Client: Which surface does the binder cover? The target is a bacterial HTH arsR-type domain-containing protein, and the binder is an 84-residue minibinder.

Target: MNTTYQESAKVFKALCDPKRLAILEQLRSGEKCACVLQEPMELTQSGLSYHMKILCDSGLVVSRQEGKWTHYRLSKSGQERAVKLLLELTTPNAEQKDGTCCGL

Starting binder: PSLEERLRRFIRLVRRYKRKYPKYAELFQVMINMAKDHRRILRRAKSPERAERLVKKFLRDEKELFADDVDEKIIKKLFGVLNQ

Computed backbone of the complex, before any changes:
């Protein structure tokens, strides 16, 4: 409830790209380093890094630095927050009625 | 001018914009790094024509990608240098 629309939109931005959906699919099988994620994709190293930044900013993915290598994994808590957010945004609120029709 | 030289000009312009628009500084650094990757592809390619087609595809995709996060007028100005 304290999430701004700007922060909430990051979840949907992350999901609104076929390449990022393909990256998420790769991560379903476990944590992977950037080089493994890049191999089946038509992306440069810098291009992959940019997509991963968007996924991490959304909370759906977390990164781990191991020496020079960055590893990525799906975030269970990020998934739970995204589902809760979607439900909150799309569940009708019947508590408030506006009896006014056509302005005041 | 060659695509590699146009990318060099692109990098110089993005560096100037990085100083001018601090709120985009991290994104502009990503643009610079991607452009450097593209120059390496062009310099090392055995088939210059194929490498140029690939880099042009990357640049189209990147323009659309960055337009989500950076003012469209700025993106048009920056990427317009690549068409000269």
């Amino acid at each position: 409830m304290n999430t701004t629309y700007q922060e909430s939109a990051k979840v949907f931005k992350a999901l609104c790209d076929p390449k990022r959906l393909a990256i998420l699919e790769q991560l379903r099988s476990g944590e992977k380093c950037a080089c493994v994620l890049q191999e089946p994709m038509e992306l440069t190293q810098s291009g992959l890094s940019y997509h991963m930044k968007i996924l991490c900013d959304s909370g759906l993915v977390v990164s781990r630095q191991e020496g020079k290598w960055t590893h990525y994994r799906l975030s269970k808590s990020g998934q739970e927050r995204a589902v809760k957010l979607l439900l909150e945004l799309t569940t009708p609120n019947a508590e408030q009625k506006d009896g006014t029709c056509c302005g005041l | 001018p060659s695509l590699e030289e146009r990318l060099r000009r692109f990098i110089r312009l993005v560096r100037r914009y990085k100083r001018k628009y601090p709120k985009y500084a991290e994104l502009f650094q990503v643009m610079i790094n991607m452009a450097k990757d593209h120059r390496r592809i062009l310099r090392r390619a055995k088939s210059p024509e194929r490498a140029e087609r690939l880099v042009k595809k990357f640049l189209r995709d990147e323009k659309e990608l960055f337009a989500d996060d950076v003012d469209e007028k700025i993106i048009k100005k920056l990427f317009g240098v690549l068409n000269q």

Consultant: It covers a helical stretch of the target carrying S46, G47, Y50 and H51, the preceding loop from E42 to T44, and the area around K19 on another helix. The binder meets this surface with its second and third helices. All structures and binding effects discussed here are inferred by computation, not measured.

Client: What happens with D37G+I41T?

Consultant: Predicted binding is weaker, so the starting design remains the baseline. On the binder's second helix, D37 hydrogen-bonds to target S46, while I41 has no consistent partner. The candidate cannot be placed reliably on the target. Losing that bond may matter, and glycine can loosen a helix, but the two substitutions cannot be judged separately.

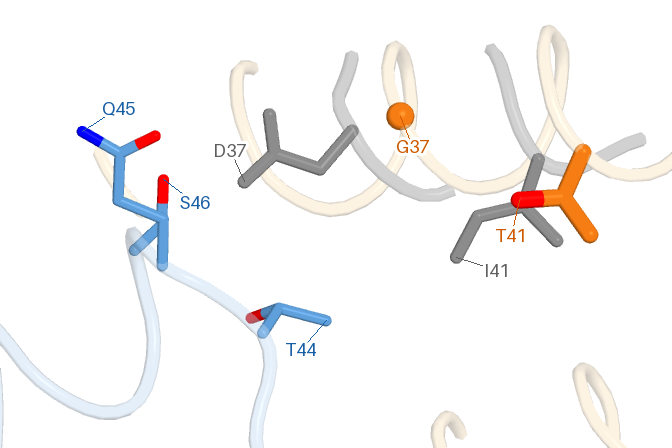
D37G+I41T near target T44, Q45 and S46, with old side chains in gray, new ones in orange and target residues in blue. These views use one predicted model apiece and draw its polar contacts as dashes; the text goes by what most predictions agree on, which may be fewer bonds.

Client: And D37N+I41Y, at the same positions?

Consultant: This pair is computed to be unfavorable too, and is dropped. No dependable bound arrangement emerges. Asparagine is close to aspartate in size and can still hydrogen-bond, so either the missing charge or the bulky tyrosine one turn away could be responsible.

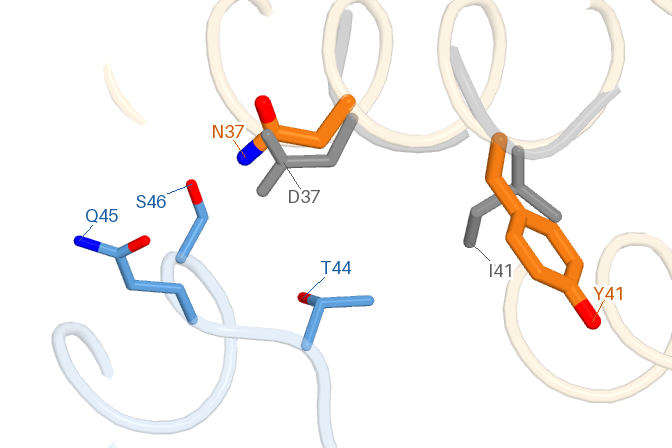
D37N+I41Y laid onto the earlier design's pose, beside target T44, Q45 and S46.

Client: How does N33S+F58Q fare?

Consultant: Predicted binding is stronger, and this becomes the baseline. On the binder's third helix, F58 rests against target E42 and T44, whereas Q58 hydrogen-bonds to the backbone of E42. Binder D37 also gains a hydrogen bond to target T44. Position 33, on the second helix, only grazes target S46 before and after. A polar side chain may suit this polar loop better than an aromatic ring, though N33S could contribute as well.

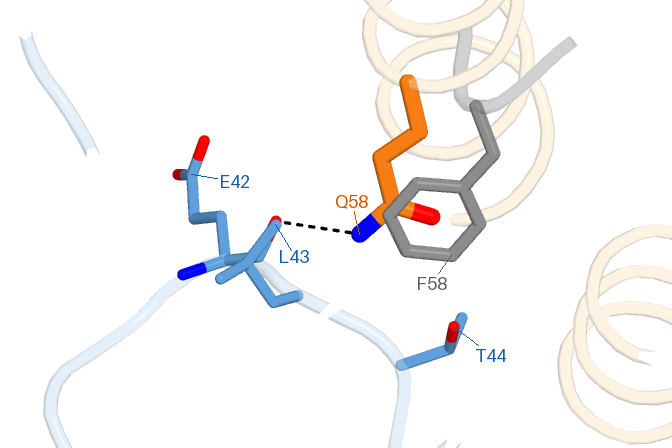
F58Q beside target E42, L43 and T44.

Client: What about M34Q+Q58L?

Consultant: The candidate has weaker predicted binding and is set aside. In the baseline, M34 on the binder's second helix lies across target S46, G47 and Y50. Glutamine is more polar than methionine, and leucine at 58 cannot make a side-chain hydrogen bond to target E42. Either could hurt, but the candidate's placement is too uncertain to show new contacts.

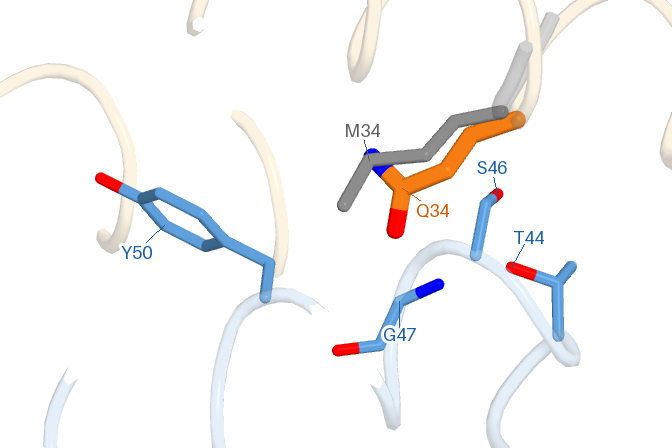
M34Q with target T44, S46, G47 and Y50.

Client: What does D61W do?

Consultant: It is computed to be highly unfavorable, so D61 stays. This aspartate on the binder's third helix forms a salt bridge with target K19. With tryptophan, the binder finds no convincing position, plausibly because a large neutral ring replaces the lysine's small charged partner.

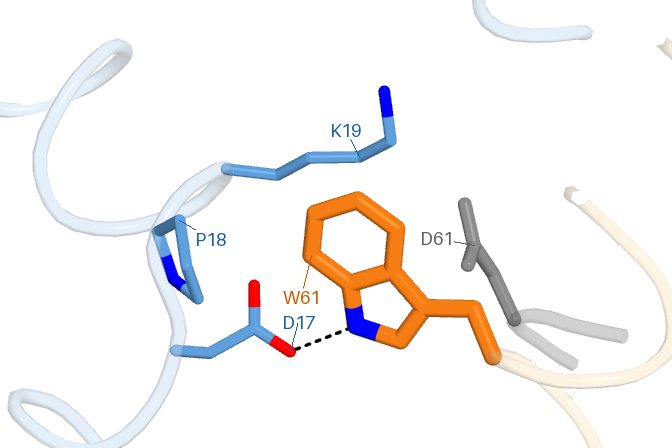
D61W next to target D17, P18 and K19.

Client: How does H38Q+K57R compare with the baseline?

Consultant: Predicted binding is much stronger, and both substitutions carry forward. On the binder's second helix, H38 only brushes target T44, while Q38 settles against it. On the third, K57 forms a salt bridge with target E42 but sits near the positive charge of target K19. R57 keeps the bridge without that close approach. Better packing and less repulsion may both help, although neither is isolated. The gain comes despite two lost hydrogen bonds, from binder D37 to target T44 and from binder D69 to target Y50.

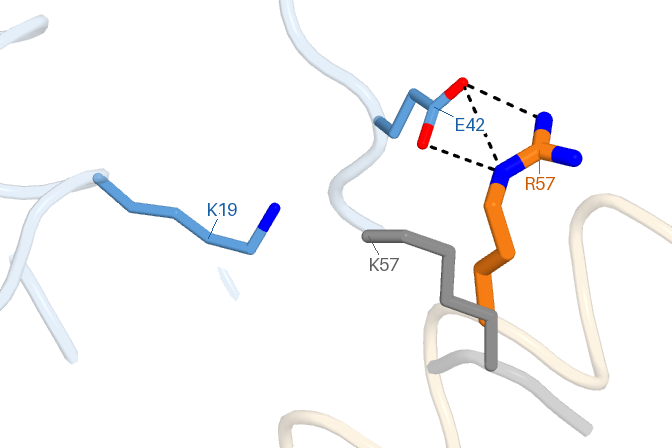
K57R with target K19 and E42.

Client: What is the result for E26Y+L54N?

Consultant: Much weaker predicted binding, which leaves the baseline as it is. On the binder's second helix, E26 hardly reaches target K53, whereas Y26 lies against both Y50 and K53. On the third, L54 rests on target E42, and N54 nearly loses touch with it. The leucine's packing may be worth more than the new aromatic contact, or removing a negative charge near target K53 may carry its own cost.

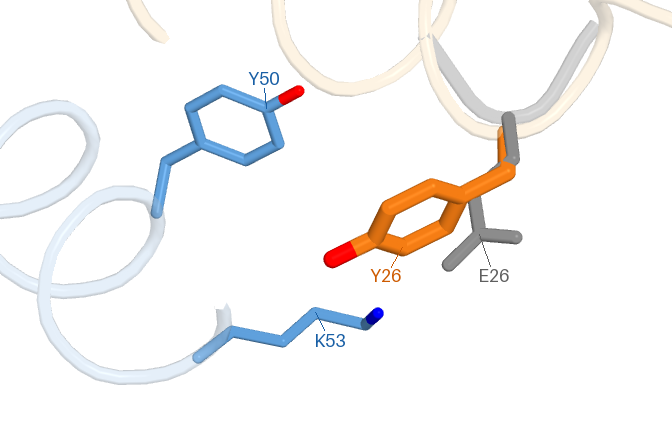
E26Y beside target Y50 and K53.

Client: And D61E?

Consultant: That substitution is computed to be strongly unfavorable and is not kept. Binder D61 both nestles against target K19 and forms a salt bridge with it. E61 retains only the bridge, while binder D69 regains its hydrogen bond to target Y50. Since the charge is unchanged, the likely lesson is that glutamate's extra methylene spoils a close fit.

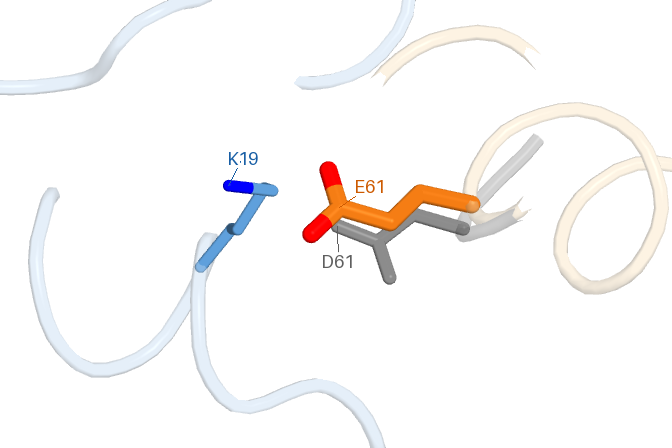
D61E and target K19.

Client: What comes of M34T?

Consultant: Predicted binding is far weaker, so methionine remains. Binder M34 spans target S46, G47 and Y50, but T34 contacts T44 instead. Binder D37 also loses its hydrogen bond to the backbone of target S46, and the return of the bond from binder D69 to target Y50 does not compensate. A long, flexible, nonpolar side chain probably covers the surface left open by glycine in a way that short, branched threonine cannot.

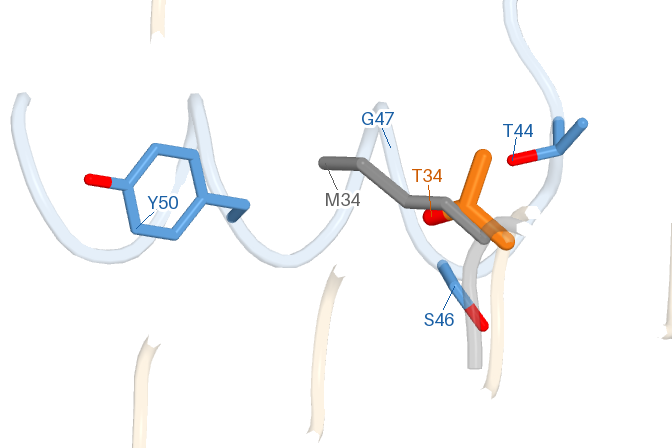
M34T among target T44, S46, G47 and Y50.

Client: Where does Q38F+L65Q land?

Consultant: It is computed to be very unfavorable and is discarded. In the baseline, binder Q38 meets target T44, and L65 on the binder's third helix leans on target Y50 and H51. The candidate has no trustworthy bound structure. Phenylalanine may crowd the loop, and glutamine may cover the two rings less well than leucine, but the blame cannot be divided.

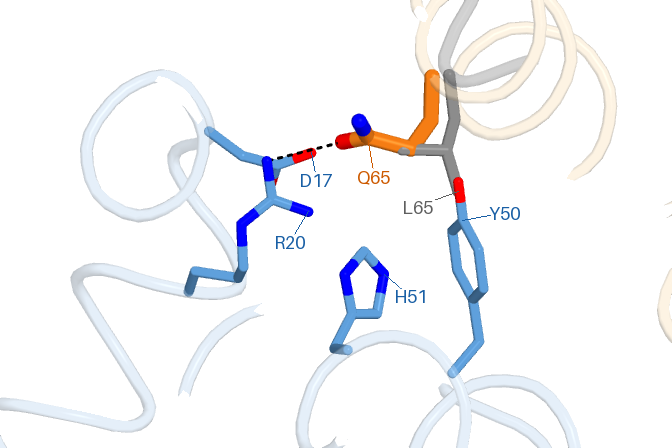
L65Q with target D17, R20, Y50 and H51.

Client: How about D37Y?

Consultant: Binding is predicted to be much weaker, and the baseline holds. Here binder D37 sits against target T44 and hydrogen-bonds to both the side chain and backbone of S46. With tyrosine, the binder's position becomes uncertain. Target S46 lies near the start of a helix, where exposed backbone NH groups welcome a compact, negatively charged acceptor, and tyrosine is probably a poor stand-in.

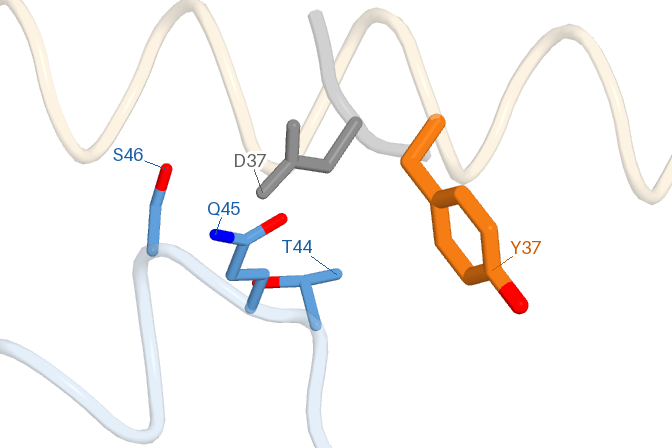
D37Y near target T44, Q45 and S46.

Client: What does D68R give?

Consultant: It is computed to be favorable and joins the baseline. D68, on the binder's third helix, makes no lasting contact with the target. R68 forms a salt bridge with target D17 and a hydrogen bond to the backbone of C16, and binder R57 gains packing against target E42. The longer, positive side chain appears to extend the interface enough to outweigh its closeness to the like charge of target R20.

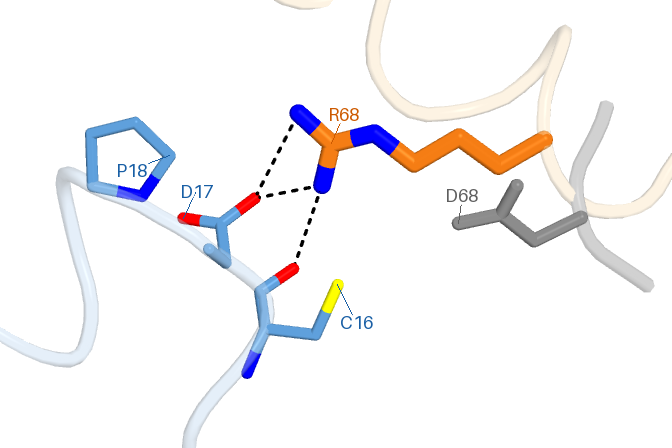
D68R beside target C16, D17 and P18.

Client: And Q58H?

Consultant: Predicted binding becomes much weaker, so Q58 is retained. In the current baseline, binder Q58 rests against target E42. H58 hydrogen-bonds to that residue's backbone instead, and binder D37 gains a hydrogen bond to target T44, but binder Q38 loses its packing there. The stiffer ring may disturb the fit along the loop. Similar hydrogen bonds appear with N33S+F58Q, so those bonds alone do not explain the outcome.

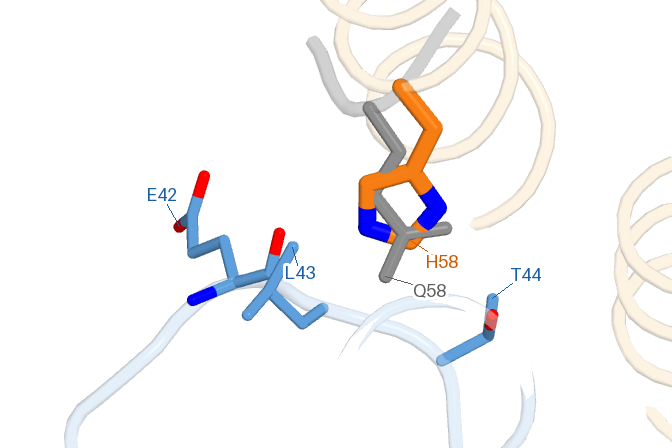
Q58H with target E42, L43 and T44.

Client: What is the effect of Q38I?

Consultant: This candidate is computed to be markedly unfavorable and goes no further. Binder Q38 lies against target T44, while the isoleucine version yields no clear binding arrangement to compare. A branched, nonpolar side chain may lack the reach or polarity that glutamine offers here.

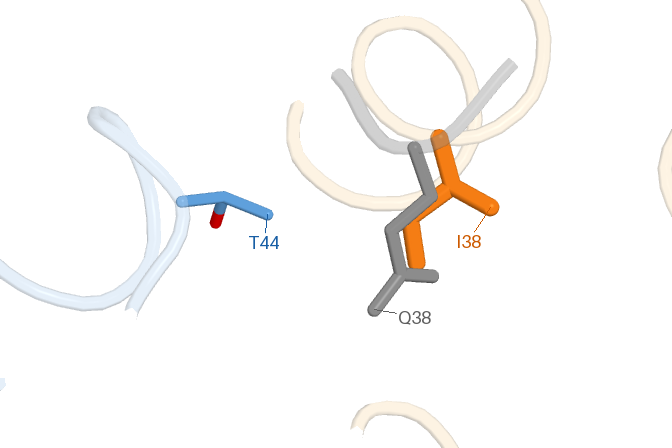
Q38I next to target T44.

Client: How does D61E+R68L turn out?

Consultant: Predicted binding is far weaker, and neither substitution is adopted. Binder L68 gives up the arginine's links to target C16 and D17. Binder E61 keeps the salt bridge to target K19 but loses the packing, and binder Q58 no longer rests on target E42. D61E is already very unfavorable alone in an earlier baseline, so the share due to R68L is unclear.

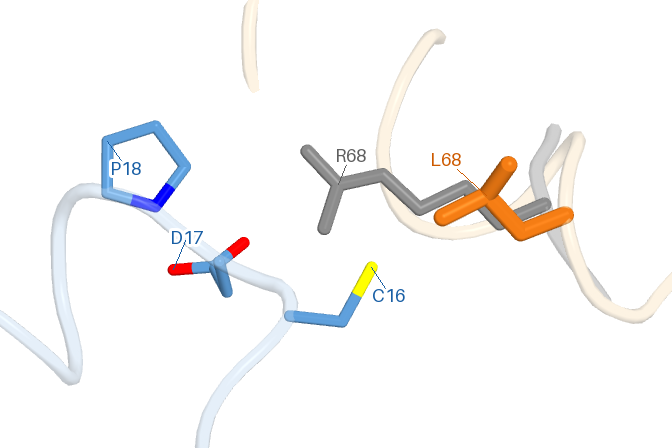
R68L near target C16, D17 and P18.

Client: What about L54N+Q58H?

Consultant: The pair is computed to be highly unfavorable, and the baseline stands. Binder L54 and Q58 both press against target E42, and with both replaced the binder cannot be positioned with confidence. Q58H alone could account for a large loss. L54N appears in two much weaker candidates but never by itself, so its cost is only suspected.

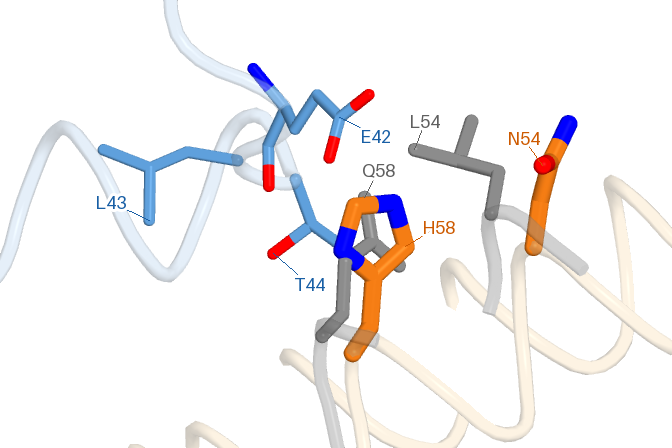
L54N+Q58H beside target E42, L43 and T44.

Client: Which design is best overall?

Consultant: The one carrying N33S+H38Q+K57R+F58Q+D68R. Its predicted binding is much stronger than that of the starting design, and its interface is modelled with confidence.

Final binder: PSLEERLRRFIRLVRRYKRKYPKYAELFQVMISMAKDQRRILRRAKSPERAERLVKRQLRDEKELFARDVDEKIIKKLFGVLNQ

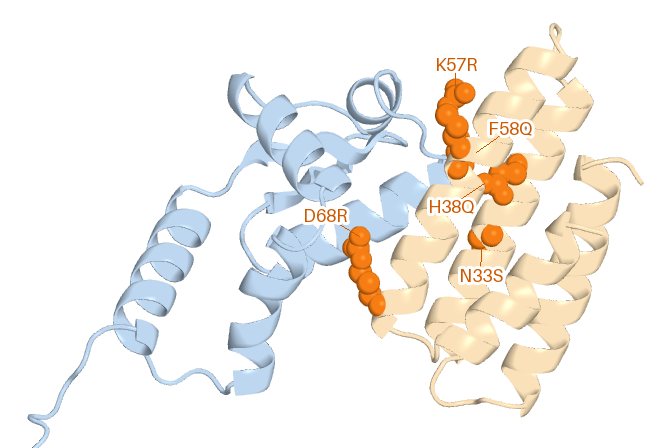
The whole final complex, with the target in pale blue, the binder in pale orange and side chains that differ from the start as orange spheres.

Client: So what does this target want from a binder?

Consultant: The predictions favor nonpolar cover around target Y50, supplied by binder L27, V30, M34, L65 and F66. The clearest evidence is for the long methionine at 34, which also reaches over target S46 and G47. Beside it, they favor a small acidic residue at binder position 37 to hydrogen-bond with target S46.

Along the target's loop, the preferred set is flexible, polar glutamine at binder positions 38 and 58, against target T44 and E42 respectively, with binder L54 and R57 also meeting E42. Charges are best matched with the appropriate reach: short aspartate at binder position 61 for target K19, and long arginine at 68 for target D17.

The predictions argue against large rings at binder positions 37 and 61, histidine at 58, threonine at 34, isoleucine at 38 and even glutamate at 61. They also caution against trading close packing for an extra hydrogen bond, an exchange that repeatedly accompanies weaker predicted binding in the later candidates.